# A helical minibinder against an N-acetyltransferase domain

The starting design is a 63-residue minibinder that lays its third helix and C-terminal tail against an N-acetyltransferase domain-containing protein.

Target: MRLESERIYLRPLCELDAPIILESTMDTEIRYMTGTKSIFSLEQIKTHIAHINNDSSRYDFAICLQSNDEMIGELSILDIDEENKRAGFRISMLSMSLTGKGYGTEAIKIVLSFVFEQLSLNRLQLEVFSHNLRGIRAYEKVGFAKEGTLRQSLFYNDKYSDEIIMAILKSDYKNIL

Starting design: MTAAELLALARKAQITITKRDYYALRYEYRKFKKENKGKPEYDADLKEVEVFLDFFKFRFRAV

Here is the predicted structure of the unmutated complex.
Amino acid sequence: MRLESERIYLRPLCELDAPIILESTMDTEIRYMTGTKSIFSLEQIKTHIAHINNDSSRYDFAICLQSNDEMIGELSILDIDEENKRAGFRISMLSMSLTGKGYGTEAIKIVLSFVFEQLSLNRLQLEVFSHNLRGIRAYEKVGFAKEGTLRQSLFYNDKYSDEIIMAILKSDYKNIL
Amino acid sequence: MTAAELLALARKAQITITKRDYYALRYEYRKFKKENKGKPEYDADLKEVEVFLDFFKFRFRAV
Repeated sequence: MRLESERIYLRPLCELDAPIILESTMDTEIRYMTGTKSIFSLEQIKTHIAHINNDSSRYDFAICLQSNDEMIGELSILDIDEENKRAGFRISMLSMSLTGKGYGTEAIKIVLSFVFEQLSLNRLQLEVFSHNLRGIRAYEKVGFAKEGTLRQSLFYNDKYSDEIIMAILKSDYKNIL
Repeated sequence: MTAAELLALARKAQITITKRDYYALRYEYRKFKKENKGKPEYDADLKEVEVFLDFFKFRFRAV
């Protein structure tokens, strides 16, 4: 399965992606944006990718450049609930230096089309920490709205942050088209 | 729940990667840790579960 736009395409994650994903888990800023304090192993990531490829309740994609096939990020559509027509969403670029170039926005737009038009879901939800101002602004620009705040739910490097719940509905998506 | 059962729950949760499984694992982890406070024989088991809990957070949070 391959989903495409002008500068990027999405393809299923594969086990060969595990080393670059592992490297991204050591990036200090990505760790802060995910609240990650642990060190992961290559084998843990390989095992995870092998299992998720057989899970019909989720999709996991690498984000790749059209120009040279370089993997620049990855995203997940997870917790797919067909009865209630909803899913969870997460996206991460492989480094913070890849943000601010519109790639994340381009990838999210592919996902919105896939979720609302192909999967026929009604709601896509994400959780993002309050200190990720760039991420929150990017999600708002593509139509996500804030719905709730879990106050001071993260304590990281002697500082509290909130967890913000954001969602976009199919009706919101249709209004943006 | 035994240490072995807690680790099995953690490994199953890694396979399913859902919020429901994350919260269930976190609940059992906190309960086991409280019930076995001051027992260093479980330190390695608890650390392994903590790595799985942290991996869940990494795979759930939007960046």

The binder's D54, F55 and F58 gather around target F40, while its tail forms backbone hydrogen bonds with target strand residues I91 and E127. Its first helix ends beside target Q44 and H51. All structures and effects here are computed, with no experimental confirmation.

## The tail and the flanking helices

Round 1 introduces I15Q/R61K, and this binder is predicted to outbind the starting design. Glutamine, like isoleucine, rests on target H51. In the tail, lysine keeps the salt bridge to target E163 and adds packing against it and E127. Either substitution could be responsible, and both carry forward.

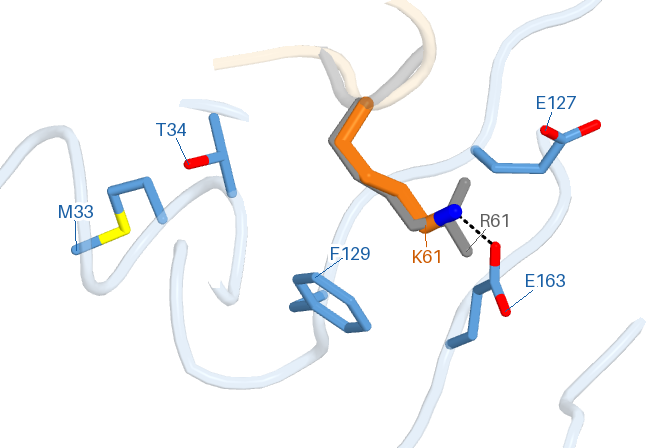
R61K, with the old side chain gray, the new one orange, and target T34, E127, F129 and E163 blue. The close-ups each come from a single predicted structure, whose polar contacts are dashed; the description keeps to bonds found in a majority of the models.

Round 2 tries F55M, and the prediction, in a word, is worse. From the third helix, phenylalanine covers target F40, Q44, I45 and H48. Methionine misses I45, suggesting that a flexible chain fills this patch less well than a ring.

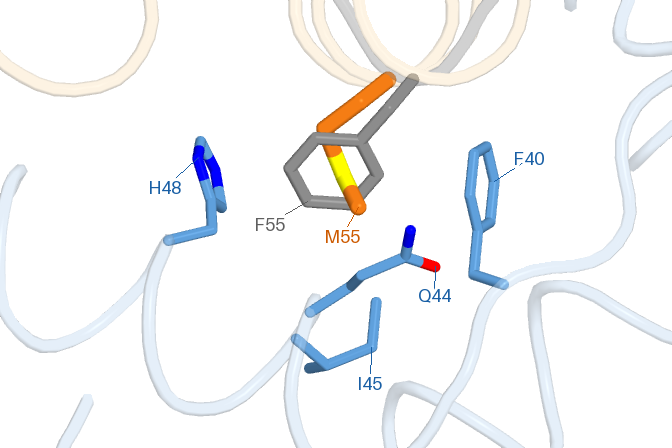
F55M among target F40, Q44, I45 and H48.

In round 3, Q15G ties with the best design so far on predicted affinity. Glycine only grazes target H51, so side-chain packing there seems to contribute little. The binder keeps Q15.

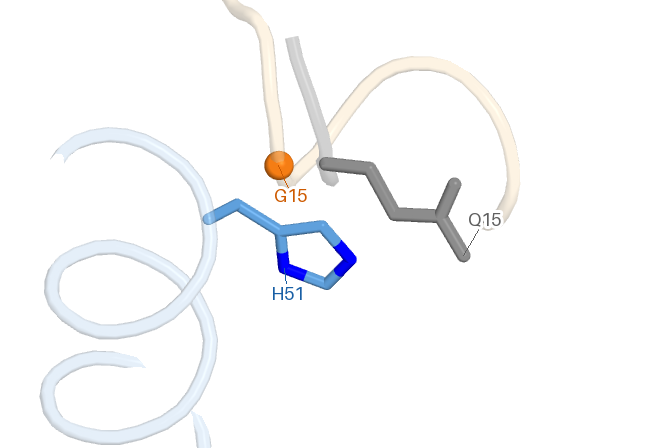
Q15G beside target H51.

## Along the third helix

The binder with F60Y, in round 4, is predicted to outbind the best design so far. The ring stays on target L78 and now reaches D79 and E127, hydrogen-bonding to D79. A hydroxyl plausibly suits this boundary between nonpolar and acidic surface, and the substitution is kept.

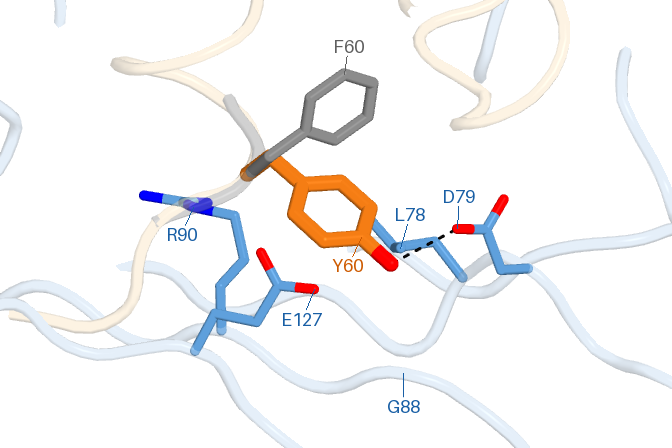
F60Y near target L78, D79 and E127.

Round 5 tests F55L, and the computed verdict is worse. Leucine retains target F40 and H48 but loses Q44 and I45. As with methionine, hydrophobicity without the ring's breadth appears insufficient.

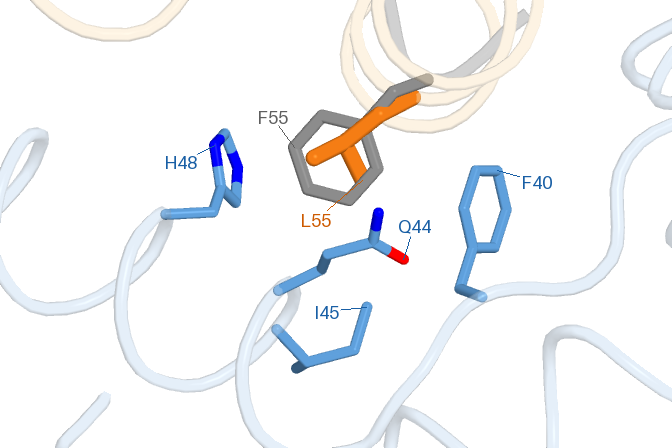
F55L among target F40, Q44, I45 and H48.

In round 6, K19I/K61G loses heavily on predicted affinity, and the binder cannot be placed reliably. Both lysines, in the second helix and tail, pair with target E127, and the tail's also pairs with E163. Removing them probably leaves this acidic patch without countercharge.

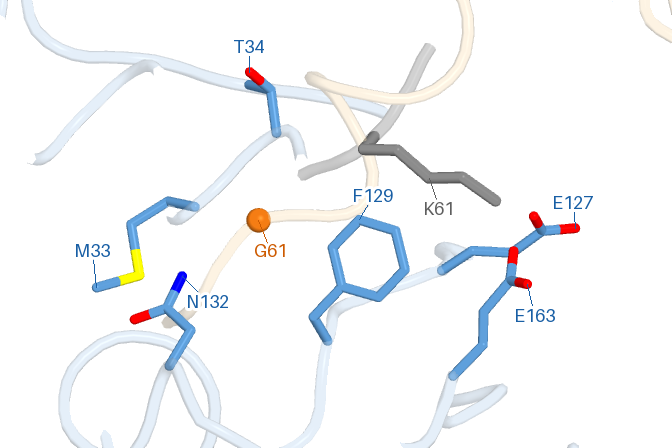
K61G, laid onto the earlier design's pose, near target E127, F129 and E163.

Round 7 brings V51I/R59Q, which is expected to underperform the best design so far. Glutamine still hydrogen-bonds to target H48 but forfeits the salt bridges to D60 and E74, while isoleucine loses touch with target S38. The missing charge is a plausible cause, though it is not tested alone.

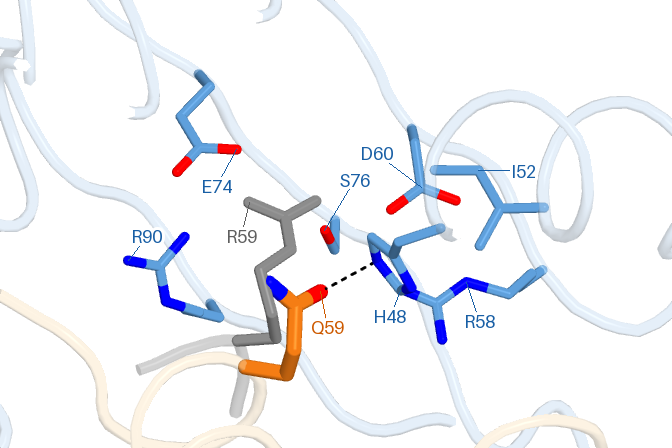
R59Q among target H48, D60, E74 and R90.

## The polar rim and the acidic patches

For Q14N/Q15I, in round 8, the prediction is neutral. At the end of the first helix, asparagine preserves a hydrogen bond to target Q44, and isoleucine lies against target H51 without glutamine's hydrogen bond. Neither substitution is adopted.

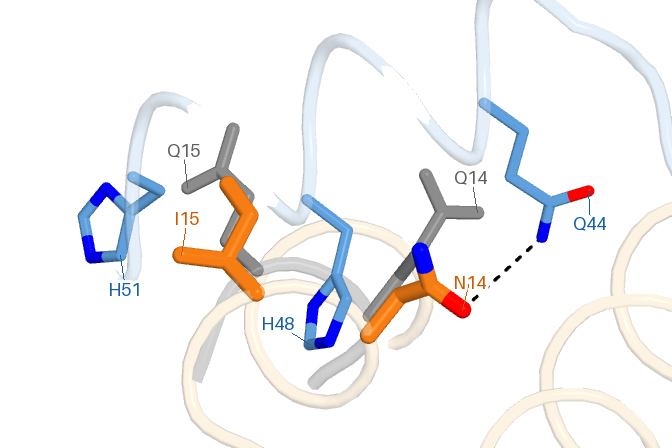
Q14N/Q15I beside target Q44, H48 and H51.

In round 9, K19R/Y60E loses by a wide margin on modelled affinity. Arginine adds a salt bridge to target D79, but glutamate replaces the ring's packing with a negative charge close to target D79 and E127. Repulsion and lost packing likely outweigh any gain.

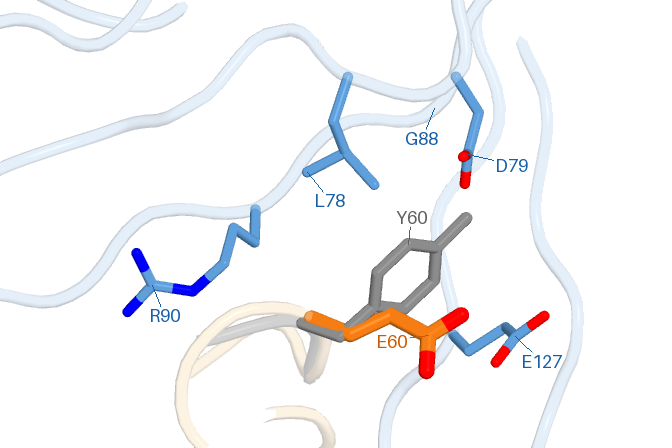
Y60E near target L78, D79 and E127.

Round 10 gives a binder with Q14N/R59K, predicted to outbind the best design so far. Lysine keeps the salt bridge to target E74, gives up D60, and escapes the like charge of target R58, though R90 stays close. Binder residues 14 to 17 gain contacts with target Q44, H48, H51 and R58. Since Q14N was part of a neutral pair, lysine may matter more, but neither is isolated. Both carry forward.

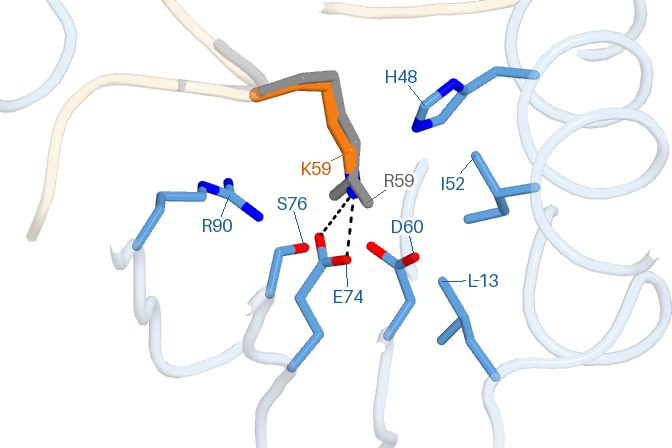
R59K among target H48, D60, E74 and R90.

Round 11 takes K19R alone, and the computed effect is neutral. Either residue bridges to target E127 and bonds through its backbone to target D79. Lysine stays, and the tie points to Y60E as the likelier culprit in round 9.

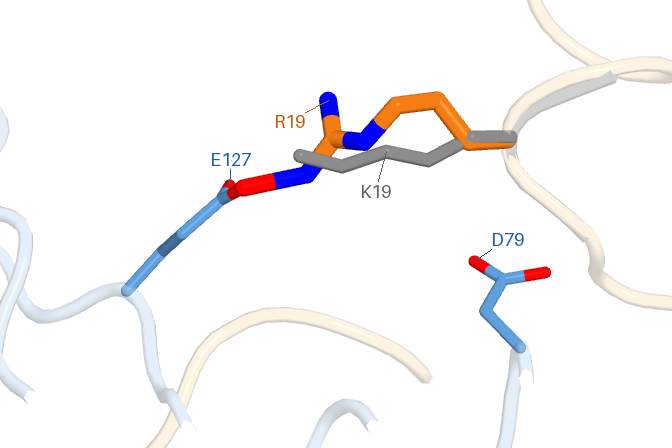
K19R beside target D79 and E127.

## The C-terminus and the target's loop

In round 12, T18V/V63H loses badly on predicted affinity. Binder position 18 only brushes target D79 either way. The terminal histidine keeps the backbone bond to target I91 but loses packing on M33 and a backbone hydrogen bond to Y139, suggesting that a larger, polar side chain fits poorly.

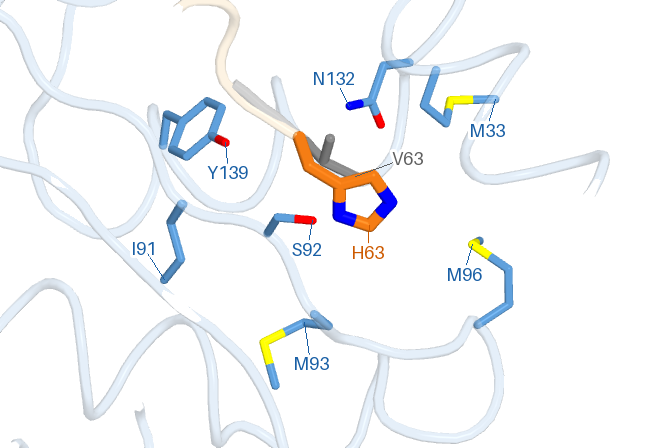
V63H among target M33, I91, S92 and Y139.

The binder with D54L/K61R, in round 13, is expected to fall far short of the best design so far, and has no dependable modelled position. Leucine cannot reproduce aspartate's hydrogen bonds to the target's K37 and S38 backbone or the S38 hydroxyl. The starting design docks with arginine at 61, so suspicion falls on D54L.

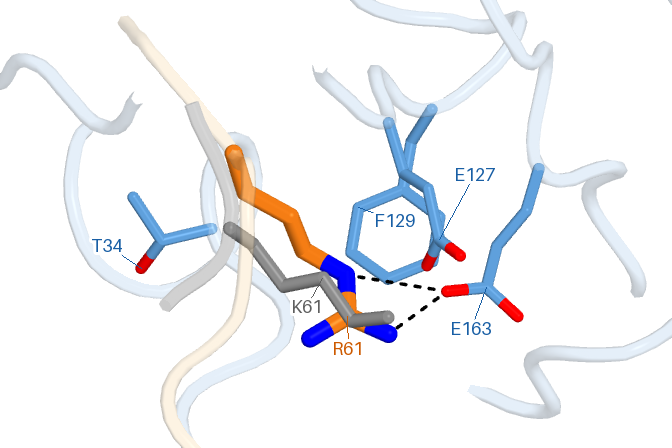
K61R near target T34, E127, F129 and E163.

Round 14 combines D54N/F58A, and the prediction is far worse, with the binder's placement uncertain. Asparagine removes the charge facing the target's loop, and alanine removes a ring lying against target T25, I30, T34 and F40. Either loss could be decisive.

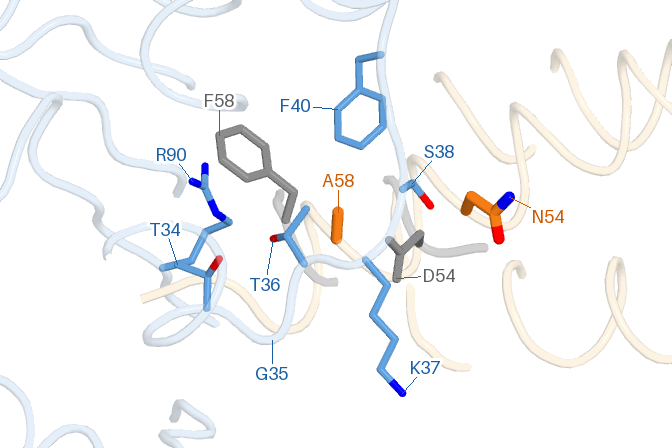
D54N/F58A near target T34, K37, S38 and F40.

In round 15, V51I/K59R loses on computed affinity. Isoleucine touches target S38 and F40, as valine does. Arginine regains its bridge to target D60 but again approaches target R58, and the first helix sheds contacts gained in round 10. Extra salt bridges need not help, although V51I, shared with round 7, may contribute to both setbacks.

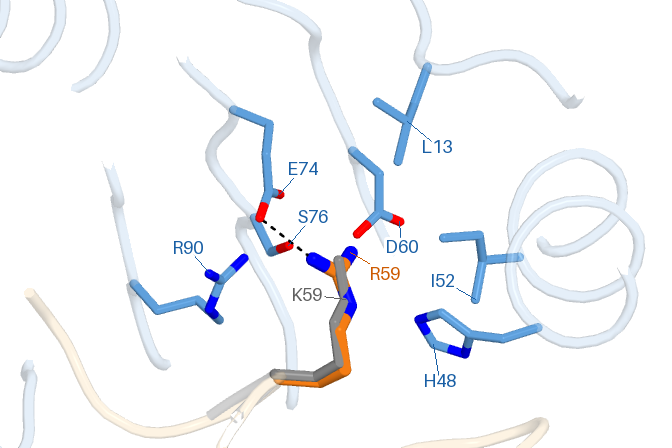
K59R among target H48, D60, E74 and R90.

Round 16 introduces I17V/D54R, predicted to underperform the best design so far severely, with no clear docking arrangement. Valine shortens a binder loop residue resting on target H48, while arginine puts a long cation where aspartate accepts hydrogen bonds. Every replacement of binder D54 accompanies such a collapse, though always alongside another substitution.

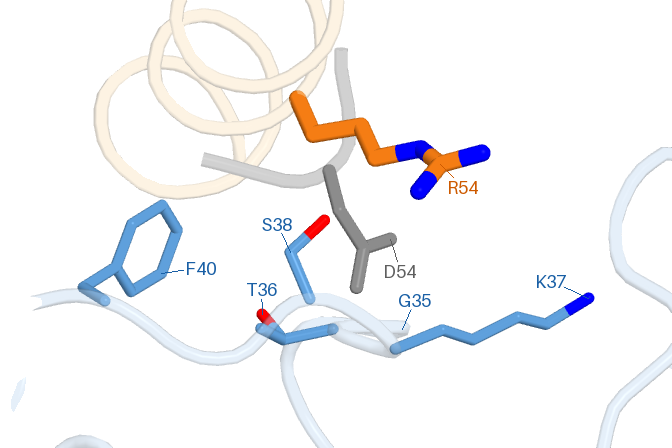
D54R beside target T36, K37, S38 and F40.

## The edges of the interface

For N14Y/E50R, in round 17, the modelled result is much worse. Tyrosine spreads over target Q44, T47 and H48 but loses hydrogen bonds to H48 and the Q44 side chain. Binder position 50 hardly reaches target S38 in either form, so the bulky ring is the more visible suspect.

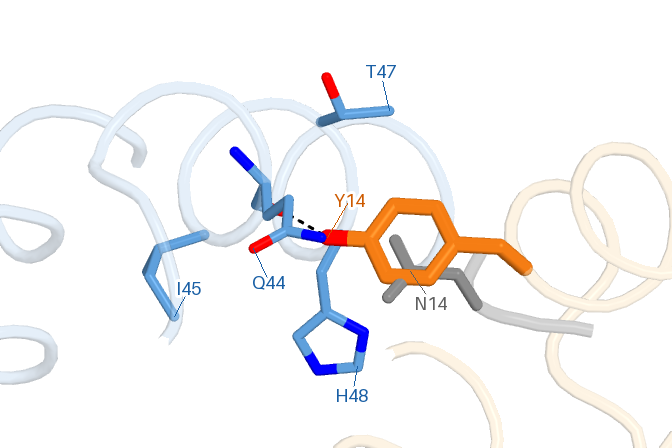
N14Y beside target Q44, T47 and H48.

In round 18, T18R/F52Y wins on predicted affinity against the best design so far. Where threonine merely skims target D79, arginine extends from the binder's loop to form a salt bridge with target D55. Tyrosine rests on target Q44 as phenylalanine does. The new ion pair is the readier explanation, but the substitutions arrive together and both are kept.

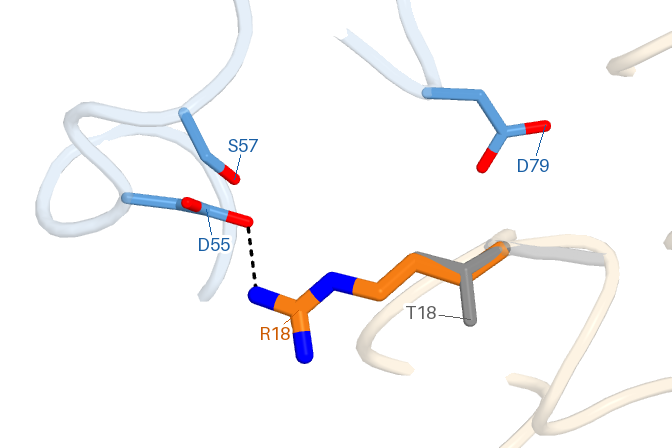
T18R near target D55, S57 and D79.

## The whole interface

The best design overall carries Q14N/I15Q/T18R/F52Y/R59K/F60Y/R61K. Its interface is modelled with confidence, and it is predicted to bind far better than the starting design.

Final design: MTAAELLALARKANQTIRKRDYYALRYEYRKFKKENKGKPEYDADLKEVEVYLDFFKFKYKAV

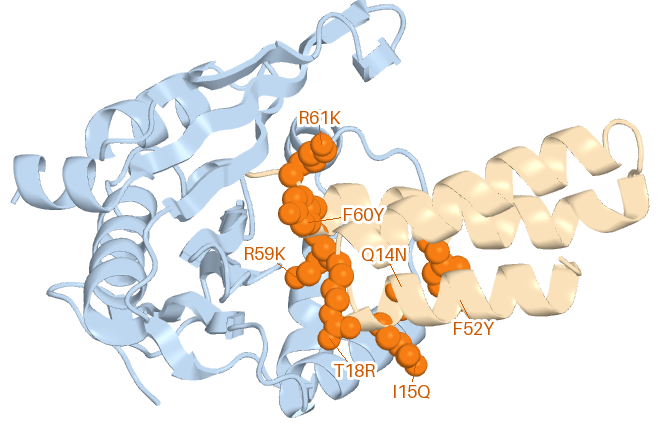
The final complex, with the target pale blue, the binder pale orange, and side chains that differ from the start as orange spheres.

The predictions favor a binder anchored by its third helix and tail: aspartate at 54 for the target's loop, phenylalanines at 55 and 58 around target F40, tyrosine at 60 for target L78 and D79, and a compact valine at 63. Around this core they favor positive side chains facing the target's acids, with arginine at 18, lysine or arginine at 19, and lysines at 59 and 61. Binder position 14 suits a small amide, whereas 15 is tolerant.

With the caution that many substitutions come in pairs, the predictions argue against replacing binder D54, trimming the aromatic rings, adding bulk at 14, 51 or 63, removing the positive charges, or setting an acid beside target D79 and E127.